Fitting an antibody Fv to glycerol-3-phosphate cytidylyltransferase

The surface our antibody covers on glycerol-3-phosphate cytidylyltransferase is mostly helical, with exposed aromatic and aliphatic side chains set among charged ones. Nobody has made or assayed these binders; the structures and binding effects are all computed.

Here is the target: MKKVITYGTFDLLHKGHVRLLKRAKALGDHLTVCLSSDEFNAEKGKKAYTSYEDRKYILEAIKYVDEVIPETNWDQKIHDVQDRDIDVFVMGDDWKGKFDFLKDYCEVVYLPRTEGISTTKIKEDLGLTDTEDWKA

And here is the starting Fv: VH: EVQLVESGGGLVQPGGSLRLSCAASGFTYKAYFTHWVRQAPGKGLEWVAVVSAKGGYTNYADSVKGRFTISADTSKNTAYLQMNSLRAEDTAVYYCSRGSDPRVLGFAYWGQGTLVTVSS VL: DIQMTQSPSSLSASVGDRVTITCRASQDIYNLLAWYQQKPGKAPKLLIYSANKLQSGVPSRFSGSRSGTDFTLTISSLQPEDFATYYCQQLDYSSLPATFGQGTKVEIK

Backbone model:
């Protein structure tokens, strides 16, 4: 019915990623995640810790994610939005304004970052505390 | 076959206005961007503005913000550049351009250019 | 804004020479770079897009490459019709404005 799409690498998935996905799903009925391929990450000068296949496997286990497709190039977004009849394009608000070029095709939404939590700081703190309690 | 044809250039006094048109033919009309690029005599290329097909997205070079307005008319497959408060430094050949495919981030198609001269 | 610094500003070469023109971006632009050829009195012509992809109808003697923020246009064997000015351009809809290099005039001896 109402289709939502978001983009990212989603490497070493953590609470901040899951909260983003939950909030993105809440904007519609069907959430597609467009997941950066290893080849596309290499073009960006990035290397994910986990492979595309592993990242996809993990994302598909997340209850808010209905579909995972690969992101392989910079221009894919317009075609994805059109070909999939996307109603809402969602990114974190550190990208605010950067995807406004999609406004002919769908609603563009920027979600605020998770308040009071730095994902980098949470991982650092978990290295100093018992992280096993969090994974249960 | 894709064609872009600019029109509306001419001689105008400083502070005056002109409206340029970029008529396109041979495209499907769905997902494209029309750009204006200008070239002052003997100088390089300068990007000016962009409009999405339906006009829902525009952006401008800092040198023209507040003076130029880009728009689109999908029914006529035409983009417009309204140039107000013209200055001598706006004197240039004005080109419109598009990519060959919305996914291609290069300008494969260019019009012939239309000359705008801003002179007292 | 992203600045594109192009060098050299001009060069002279003989038919058959290998010619290289460089363009440096002031920040990372990934592969979002195009190369254009412009002859006097004509509109620019797209040669290369996405840093290294040859546009349809462009001779294979033209090629593009990227190393970090440095981009190169190469003409492997210069032909008489290659006398022109060449421009690089970055275009990223998420990082407008688009910007051009200053141009490189290639003169054939």
């Amino acid at each position: 019915m109402k289709k939502v799409i978001t983009y990212g690498t989603f490497d070493l998935l953590h609470k901040g990623h899951v909260r983003l996905l939950k909030r993105a799903k809440a904007l519609g009925d069907h959430l597609t995640v467009c997941l950066s391929s290893d080849e596309f990450n290499a073009e960006k000068g990035k290397k994910a810790y986990t492979s595309y296949e592993d990242r996809k496997y993990i994302l598909e286990a997340i209850k808010y994610v209905d579909e995972v497709i690969p992101e392989t190039n910079w221009d894919q977004k317009i075609h994805d939005v059109q070909d999939r009849d996307i109603d809402v394009f969602v990114m974190g608000d550190d990208w605010k304004g950067k995807f406004d070029f999609l406004k002919d095709y769908c609603e563009v939404v920027y979600l605020p970052r998770t308040e009071g939590i730095s994902t980098t700081k949470i991982k650092e703190d978990l290295g100093l505390t018992d992280t096993e309690d969090w994974k249960a | 076959e894709v064609q872009l044809v600019e029109s509306g250039g001419g001689l105008v006094q400083p502070g005056g206005s002109l409206r340029l048109s970029c008529a396109a033919s041979g495209f499907t009309y769905k997902a494209y961007f029309t750009h204006w690029v200008r070239q002052a005599p003997g100088k390089g290329l300068e990007w000016v503005a962009v409009v999405s097909a339906k006009g829902g997205y525009t952006n401008y070079a800092d040198s023209v913000k507040g003076r130029f307005t880009i728009s689109a008319d999908t029914s006529k497959n035409t983009a417009y550049l309204q140039m107000n408060s013209l200055r001598a430094e706006d004197t240039a050949v004005y080109y419109c351009s598009r990519g060959s495919d919305p996914r291609v981030l290069g300008f494969a198609y260019w019009g012939q250019g239309t000359l705008v001269t801003v002179s007292s | 804004d992203i600045q594109m610094t192009q060098s050299p500003s001009s060069l002279s070469a003989s038919v058959g020479d290998r010619v290289t023109i460089t363009c440096r971006a002031s920040q990372d632009i990934y592969n979002l770079l195009a190369w254009y050829q412009q002859k006097p009195g004509k509109a620019p012509k797209l040669l290369i897009y996405s840093a290294n992809k040859l546009q349809s109808g462009v001779p294979s003697r033209f090629s593009g490459s990227r190393s970090g923020t440095d981009f190169t246009l190469t003409i492997s064997s210069l032909q008489p019709e290659d006398f022109a000015t060449y421009y690089c351009q970055q275009l990223d809809y998420s990082s407008l404005p688009a910007t051009f290099g200053q141009g490189t005039k290639v003169e054939i001896k």

Numbering runs sequentially along each chain. Binder residues are marked heavy or light, and all others belong to the target. At the outset, the heavy chain covers Ile78, His79, Phe101 and Asp104, while the light chain reaches Lys44, Trp74 and Lys98. Each mutant is built on the best design so far, the incumbent, and compared with it.

1. Predicted affinity with arginine in place of light Asn31 turns out essentially unchanged. This CDR-L1 asparagine only grazes the target's Glu43 and Trp74, whereas arginine lies against Glu43 and forms a salt bridge. An exposed ion pair may barely repay the cost of shedding water. The starting design remains the incumbent.

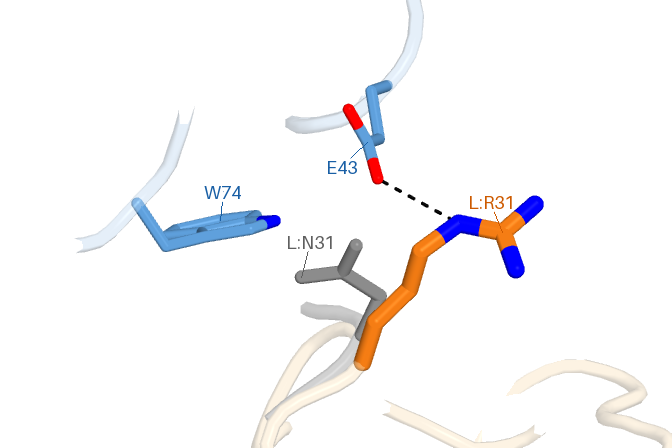
Arginine in place of light Asn31 near target Glu43 and Trp74, with the old side chain gray, the new one orange and target residues blue. In every panel, a dashed line is a polar contact in that particular model; the text goes by what most predictions agree on, which may be fewer bonds.

2. Consider tyrosine in place of heavy Phe33, with lysine in place of heavy Gly56. Modelled affinity rises. In CDR-H1, tyrosine keeps phenylalanine's packing against the target's Ile78 and Phe101 and adds a hydrogen bond to the Phe101 backbone. In CDR-H2, lysine keeps glycine's backbone hydrogen bond to Asp104 and adds packing against Lys103 and Asp104. Either mutation could be responsible, and both carry forward.

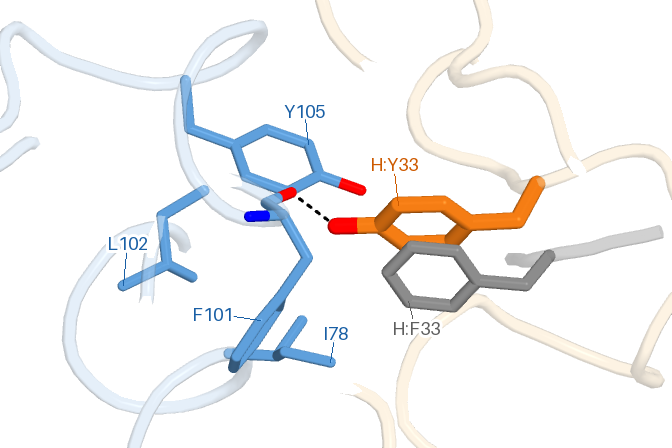
Tyrosine in place of heavy Phe33, with target Ile78, Phe101, Leu102 and Tyr105.

3. Computed binding by the mutant with isoleucine in place of heavy Thr34 trails the incumbent's. Neither side chain touches the target steadily, so contacts do not explain this. Perhaps the larger residue disturbs the seating of neighbouring heavy Tyr33. We keep threonine.

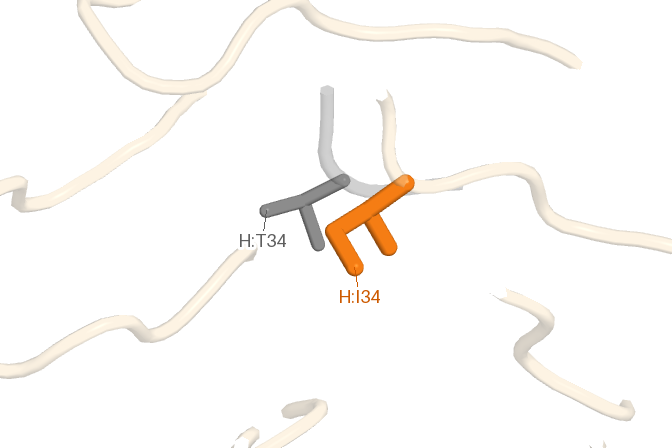
Isoleucine in place of heavy Thr34, with no target residue near enough to draw.

4. With arginine in place of heavy Tyr33 and leucine in place of heavy Pro102, predicted affinity comes out far lower. Arginine still meets the target's Phe101 but loses Ile78 and the backbone hydrogen bond. In CDR-H3, leucine rests on His79, where proline only brushed Ile78 and Gln82. The binder shifts, and new contacts, including a salt bridge from light Lys53 to Glu43, do not compensate. A charge probably suits the hydrophobic patch poorly, though we cannot separate the two mutations.

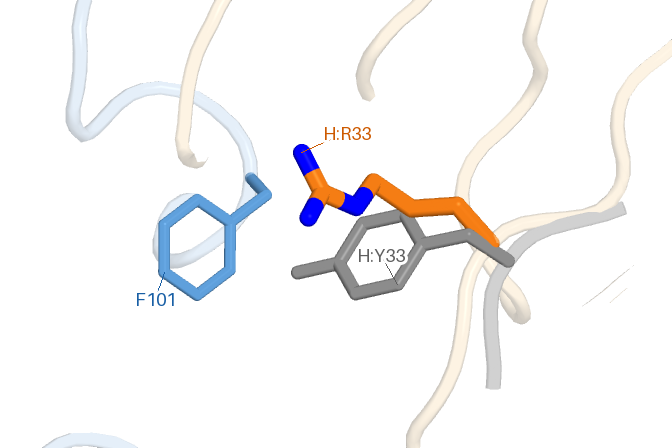
Arginine in place of heavy Tyr33 beside target Phe101, with the old binder laid onto the new pose.

5. Take tryptophan in place of heavy Tyr57 and isoleucine in place of heavy Pro102. Expected affinity is neither raised nor lowered appreciably. Tryptophan covers the target's Asp100 and Phe101 just as tyrosine does, suggesting that another aromatic ring can serve in this part of CDR-H2. Isoleucine settles against Ile78, while heavy Ser52 loses its packing against Asp104. The incumbent stays.

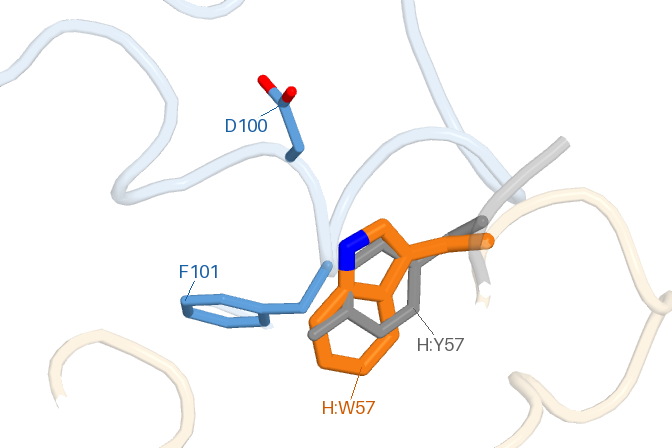
Tryptophan in place of heavy Tyr57, with target Asp100 and Phe101.

6. Modelled binding with tryptophan in place of heavy Tyr33 and threonine in place of heavy Ala53 falls far behind the incumbent's. No reliable pose emerges, so there are no new contacts to read. The tyrosine normally sits against the target's Ile78 and Phe101, and the alanine's backbone hydrogen-bonds to Asp104. Both replacements are bulkier, and either might crowd the fit.

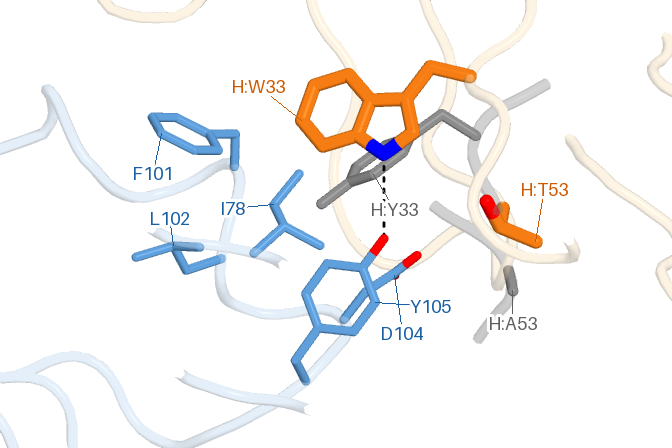
Tryptophan in place of heavy Tyr33 and threonine in place of heavy Ala53, with target Ile78, Phe101, Asp104 and Tyr105.

7. Computed affinity with threonine in place of heavy Ala31 and serine in place of heavy Tyr57 turns out much lower. Again the complex cannot be placed with confidence. In the incumbent, the CDR-H1 alanine nestles against the target's Tyr105, and the tyrosine covers Asp100 and Phe101. Serine is probably too small for that job, but this pair alone cannot assign the loss.

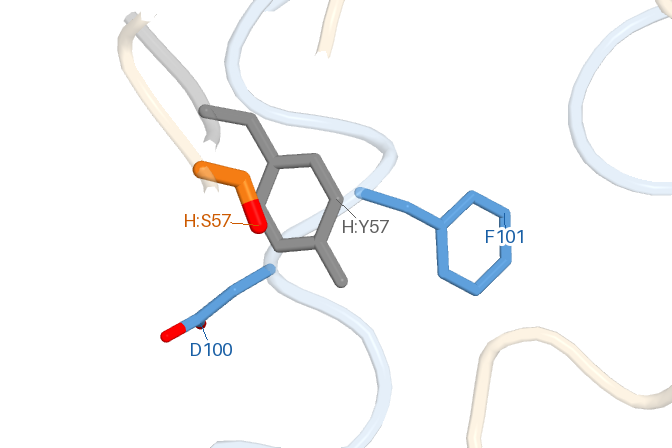
Serine in place of heavy Tyr57, with target Asp100 and Phe101.

8. Now consider glutamate in place of both heavy Asp101 and heavy Pro102. Predicted affinity is raised. The aspartate had no steady contact, but heavy Glu101 makes a backbone hydrogen bond to the target's His79. Heavy Glu102 only skims Asp75 and His79, much as proline skimmed Ile78 and Gln82. Heavy Val104 now reaches Ile78 and heavy Leu105 reaches Trp74, while heavy Arg103 stops packing against His79. The gain may come from CDR-H3 resettling as a whole. Both glutamates join the incumbent.

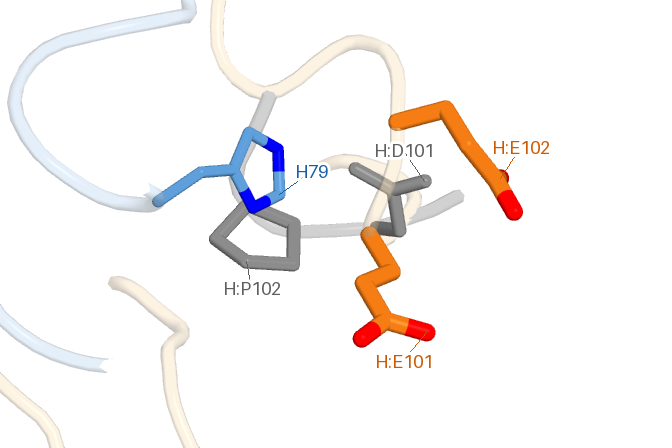
Glutamate in place of heavy Pro102 and heavy Asp101 near target His79, with the old binder laid onto the new pose.

9. The mutant with glycine in place of heavy Tyr33 and threonine in place of light Tyr93 is expected to bind far more weakly than the incumbent. Glycine gives up Ile78 and Phe101 on the target. In CDR-L3, threonine loses Phe101 too and barely reaches Lys98. Heavy Ala31 also leaves Tyr105. Stripping two rings from around Phe101 plausibly does the damage, in unknown shares.

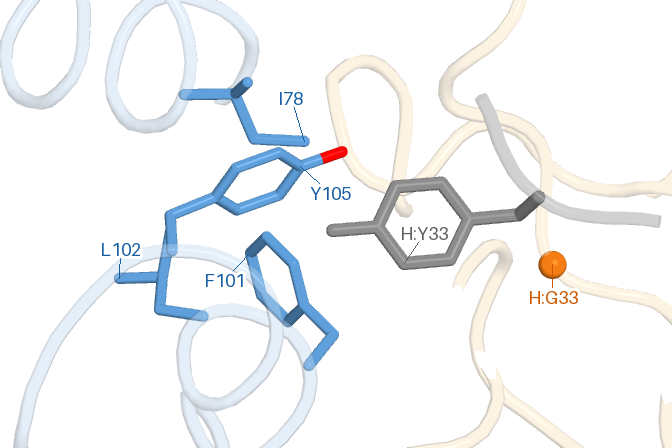
Glycine in place of heavy Tyr33, with target Ile78, Phe101, Leu102 and Tyr105.

10. With tyrosine in place of heavy Glu101 and isoleucine in place of heavy Leu105, modelled affinity comes out lower. Tyrosine keeps the backbone hydrogen bond to the target's His79 and adds packing there. Isoleucine trades leucine's contact with Trp74 for a backbone hydrogen bond to Asp75, and light Tyr93 moves from Phe101 to Trp74. The lost packing may outweigh the additions, and neither mutation is kept.

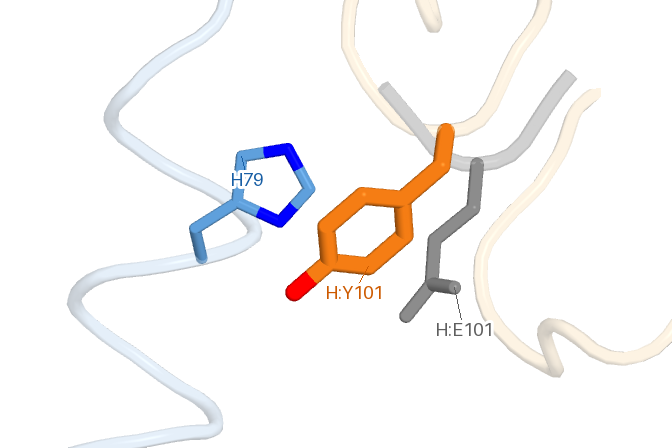
Tyrosine in place of heavy Glu101, with target His79.

11. Consider serine in place of heavy Tyr57, this time alone. Computed affinity is sharply lowered, and no dependable pose remains. So this mutation is sufficient for a large loss, without the threonine of mutant 7. Since tryptophan was tolerated here, we can infer that the target's Asp100 and Phe101 favor a broad ring, which a small hydroxyl side chain cannot replace.

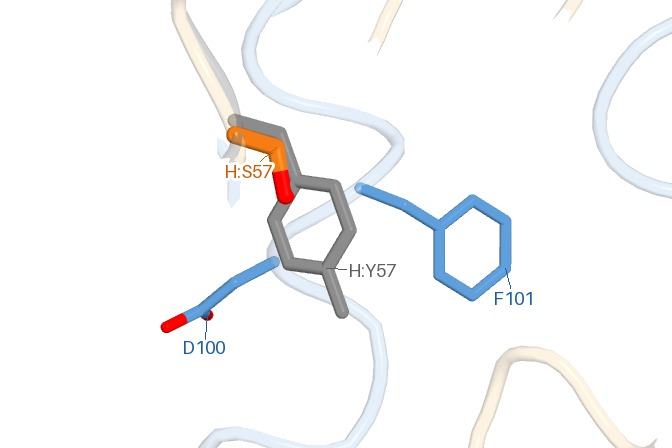
Serine in place of heavy Tyr57, beside target Asp100 and Phe101.

12. Predicted binding with arginine in place of both heavy Tyr33 and heavy Tyr57 trails the incumbent's by a wide margin. Both tyrosines lie against the target's Phe101, and with arginines the pose is too uncertain to interpret. Although Asp100 and Asp104 are close, flexible cations seem poor substitutes for this pair of rings.

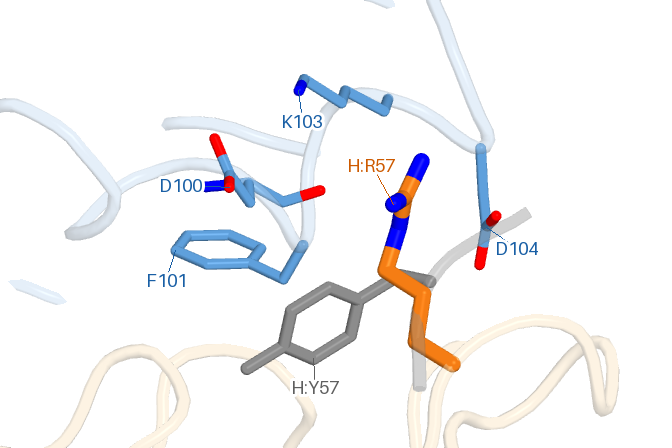
Arginine in place of heavy Tyr57, with target Asp100, Phe101, Lys103 and Asp104.

13. Expected affinity with aspartate in place of light Tyr30 turns out far lower. The CDR-L1 tyrosine spans the target's Lys44 and Trp74; aspartate retains only Trp74, which light Asn31 now also leans on. No salt bridge to Lys44 appears. The ring's broad nonpolar face is probably what matters, and nearby Glu43 may repel the added negative charge.

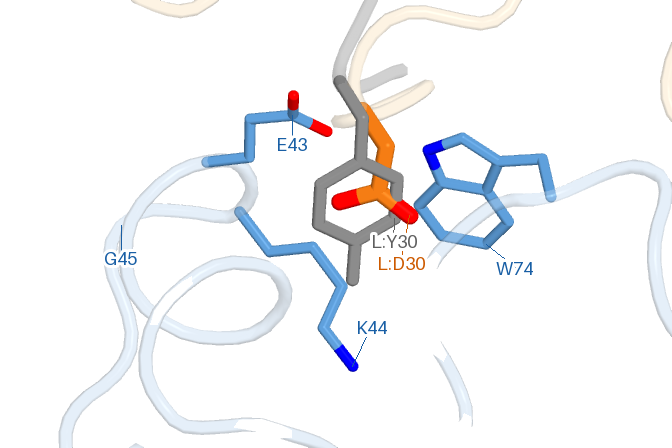
Aspartate in place of light Tyr30, with target Glu43, Lys44 and Trp74.

14. Take arginine in place of light Pro97. Modelled affinity goes up. Neither residue touches the target steadily, but light Tyr93 gains a hydrogen bond to the backbone of Trp74, heavy Val104 gains packing against His79, and heavy Leu105 against Ile78. The effect looks indirect, perhaps through an adjustment of CDR-L3 and the adjacent CDR-H3. This mutant becomes the incumbent.

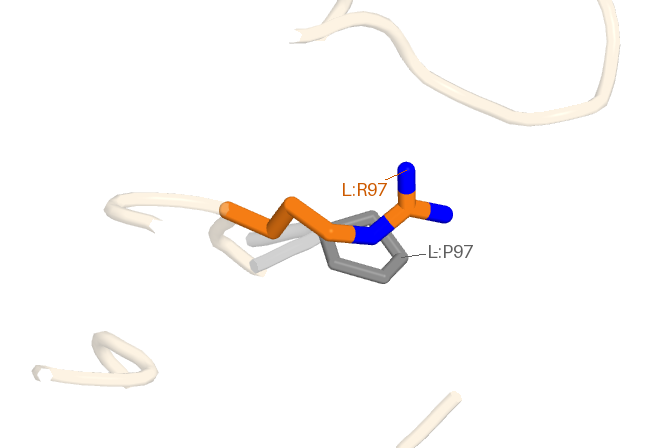
Arginine in place of light Pro97, with no target residue close enough to show.

15. Computed binding with glycine in place of heavy Tyr33 and aspartate in place of heavy Glu101 lags far behind the incumbent's. Glycine again abandons the target's Ile78 and Phe101, and aspartate keeps only a faint touch on His79 where glutamate had a backbone hydrogen bond. Heavy Tyr32 moves onto Asp75 and Ile78, but heavy Ala31 and heavy Val104 lose packing. The missing ring is the likelier cause, though it is not isolated.

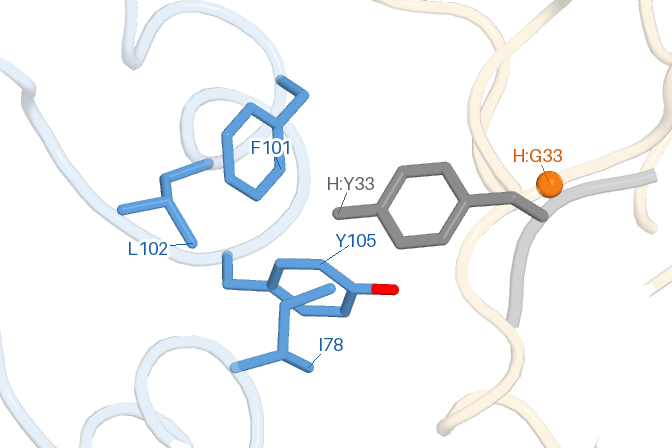
Glycine in place of heavy Tyr33, near target Ile78, Phe101, Leu102 and Tyr105.

The best design overall is mutant 14, carrying heavy Tyr33, Lys56, Glu101 and Glu102 and light Arg97. Its modelled interface is confident, and its predicted binding is far stronger than the starting design's.

Here is its sequence: VH: EVQLVESGGGLVQPGGSLRLSCAASGFTYKAYYTHWVRQAPGKGLEWVAVVSAKGKYTNYADSVKGRFTISADTSKNTAYLQMNSLRAEDTAVYYCSRGSEERVLGFAYWGQGTLVTVSS VL: DIQMTQSPSSLSASVGDRVTITCRASQDIYNLLAWYQQKPGKAPKLLIYSANKLQSGVPSRFSGSRSGTDFTLTISSLQPEDFATYYCQQLDYSSLRATFGQGTKVEIK

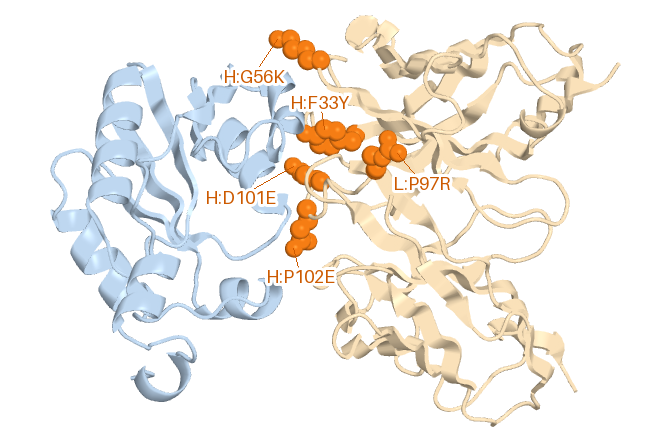
The final complex, with the target pale blue, the binder pale orange and side chains that differ from the start as orange spheres.

So what does this target want? The predictions favor aromatic rings around its Phe101: tyrosine at heavy 33, tyrosine or tryptophan at heavy 57, and probably tyrosine at light 93. They favor another tyrosine at light 30, across Lys44 and Trp74. The favored design also grips Asp104 with hydrogen bonds from CDR-H2, where it carries heavy Lys56, and covers Ile78 with the aliphatic heavy Val104 and Leu105. The glutamate pair at heavy 101 and 102 and arginine at light 97 seem to help largely by positioning these loops.

The predictions argue against small or charged replacements for the rings, and against isoleucine at heavy 34. Every mutant that replaced heavy Tyr33 fared far worse, even with tryptophan, though each carried a second mutation. An added salt bridge to Glu43 brings no clear predicted gain, so the aromatic packing comes first.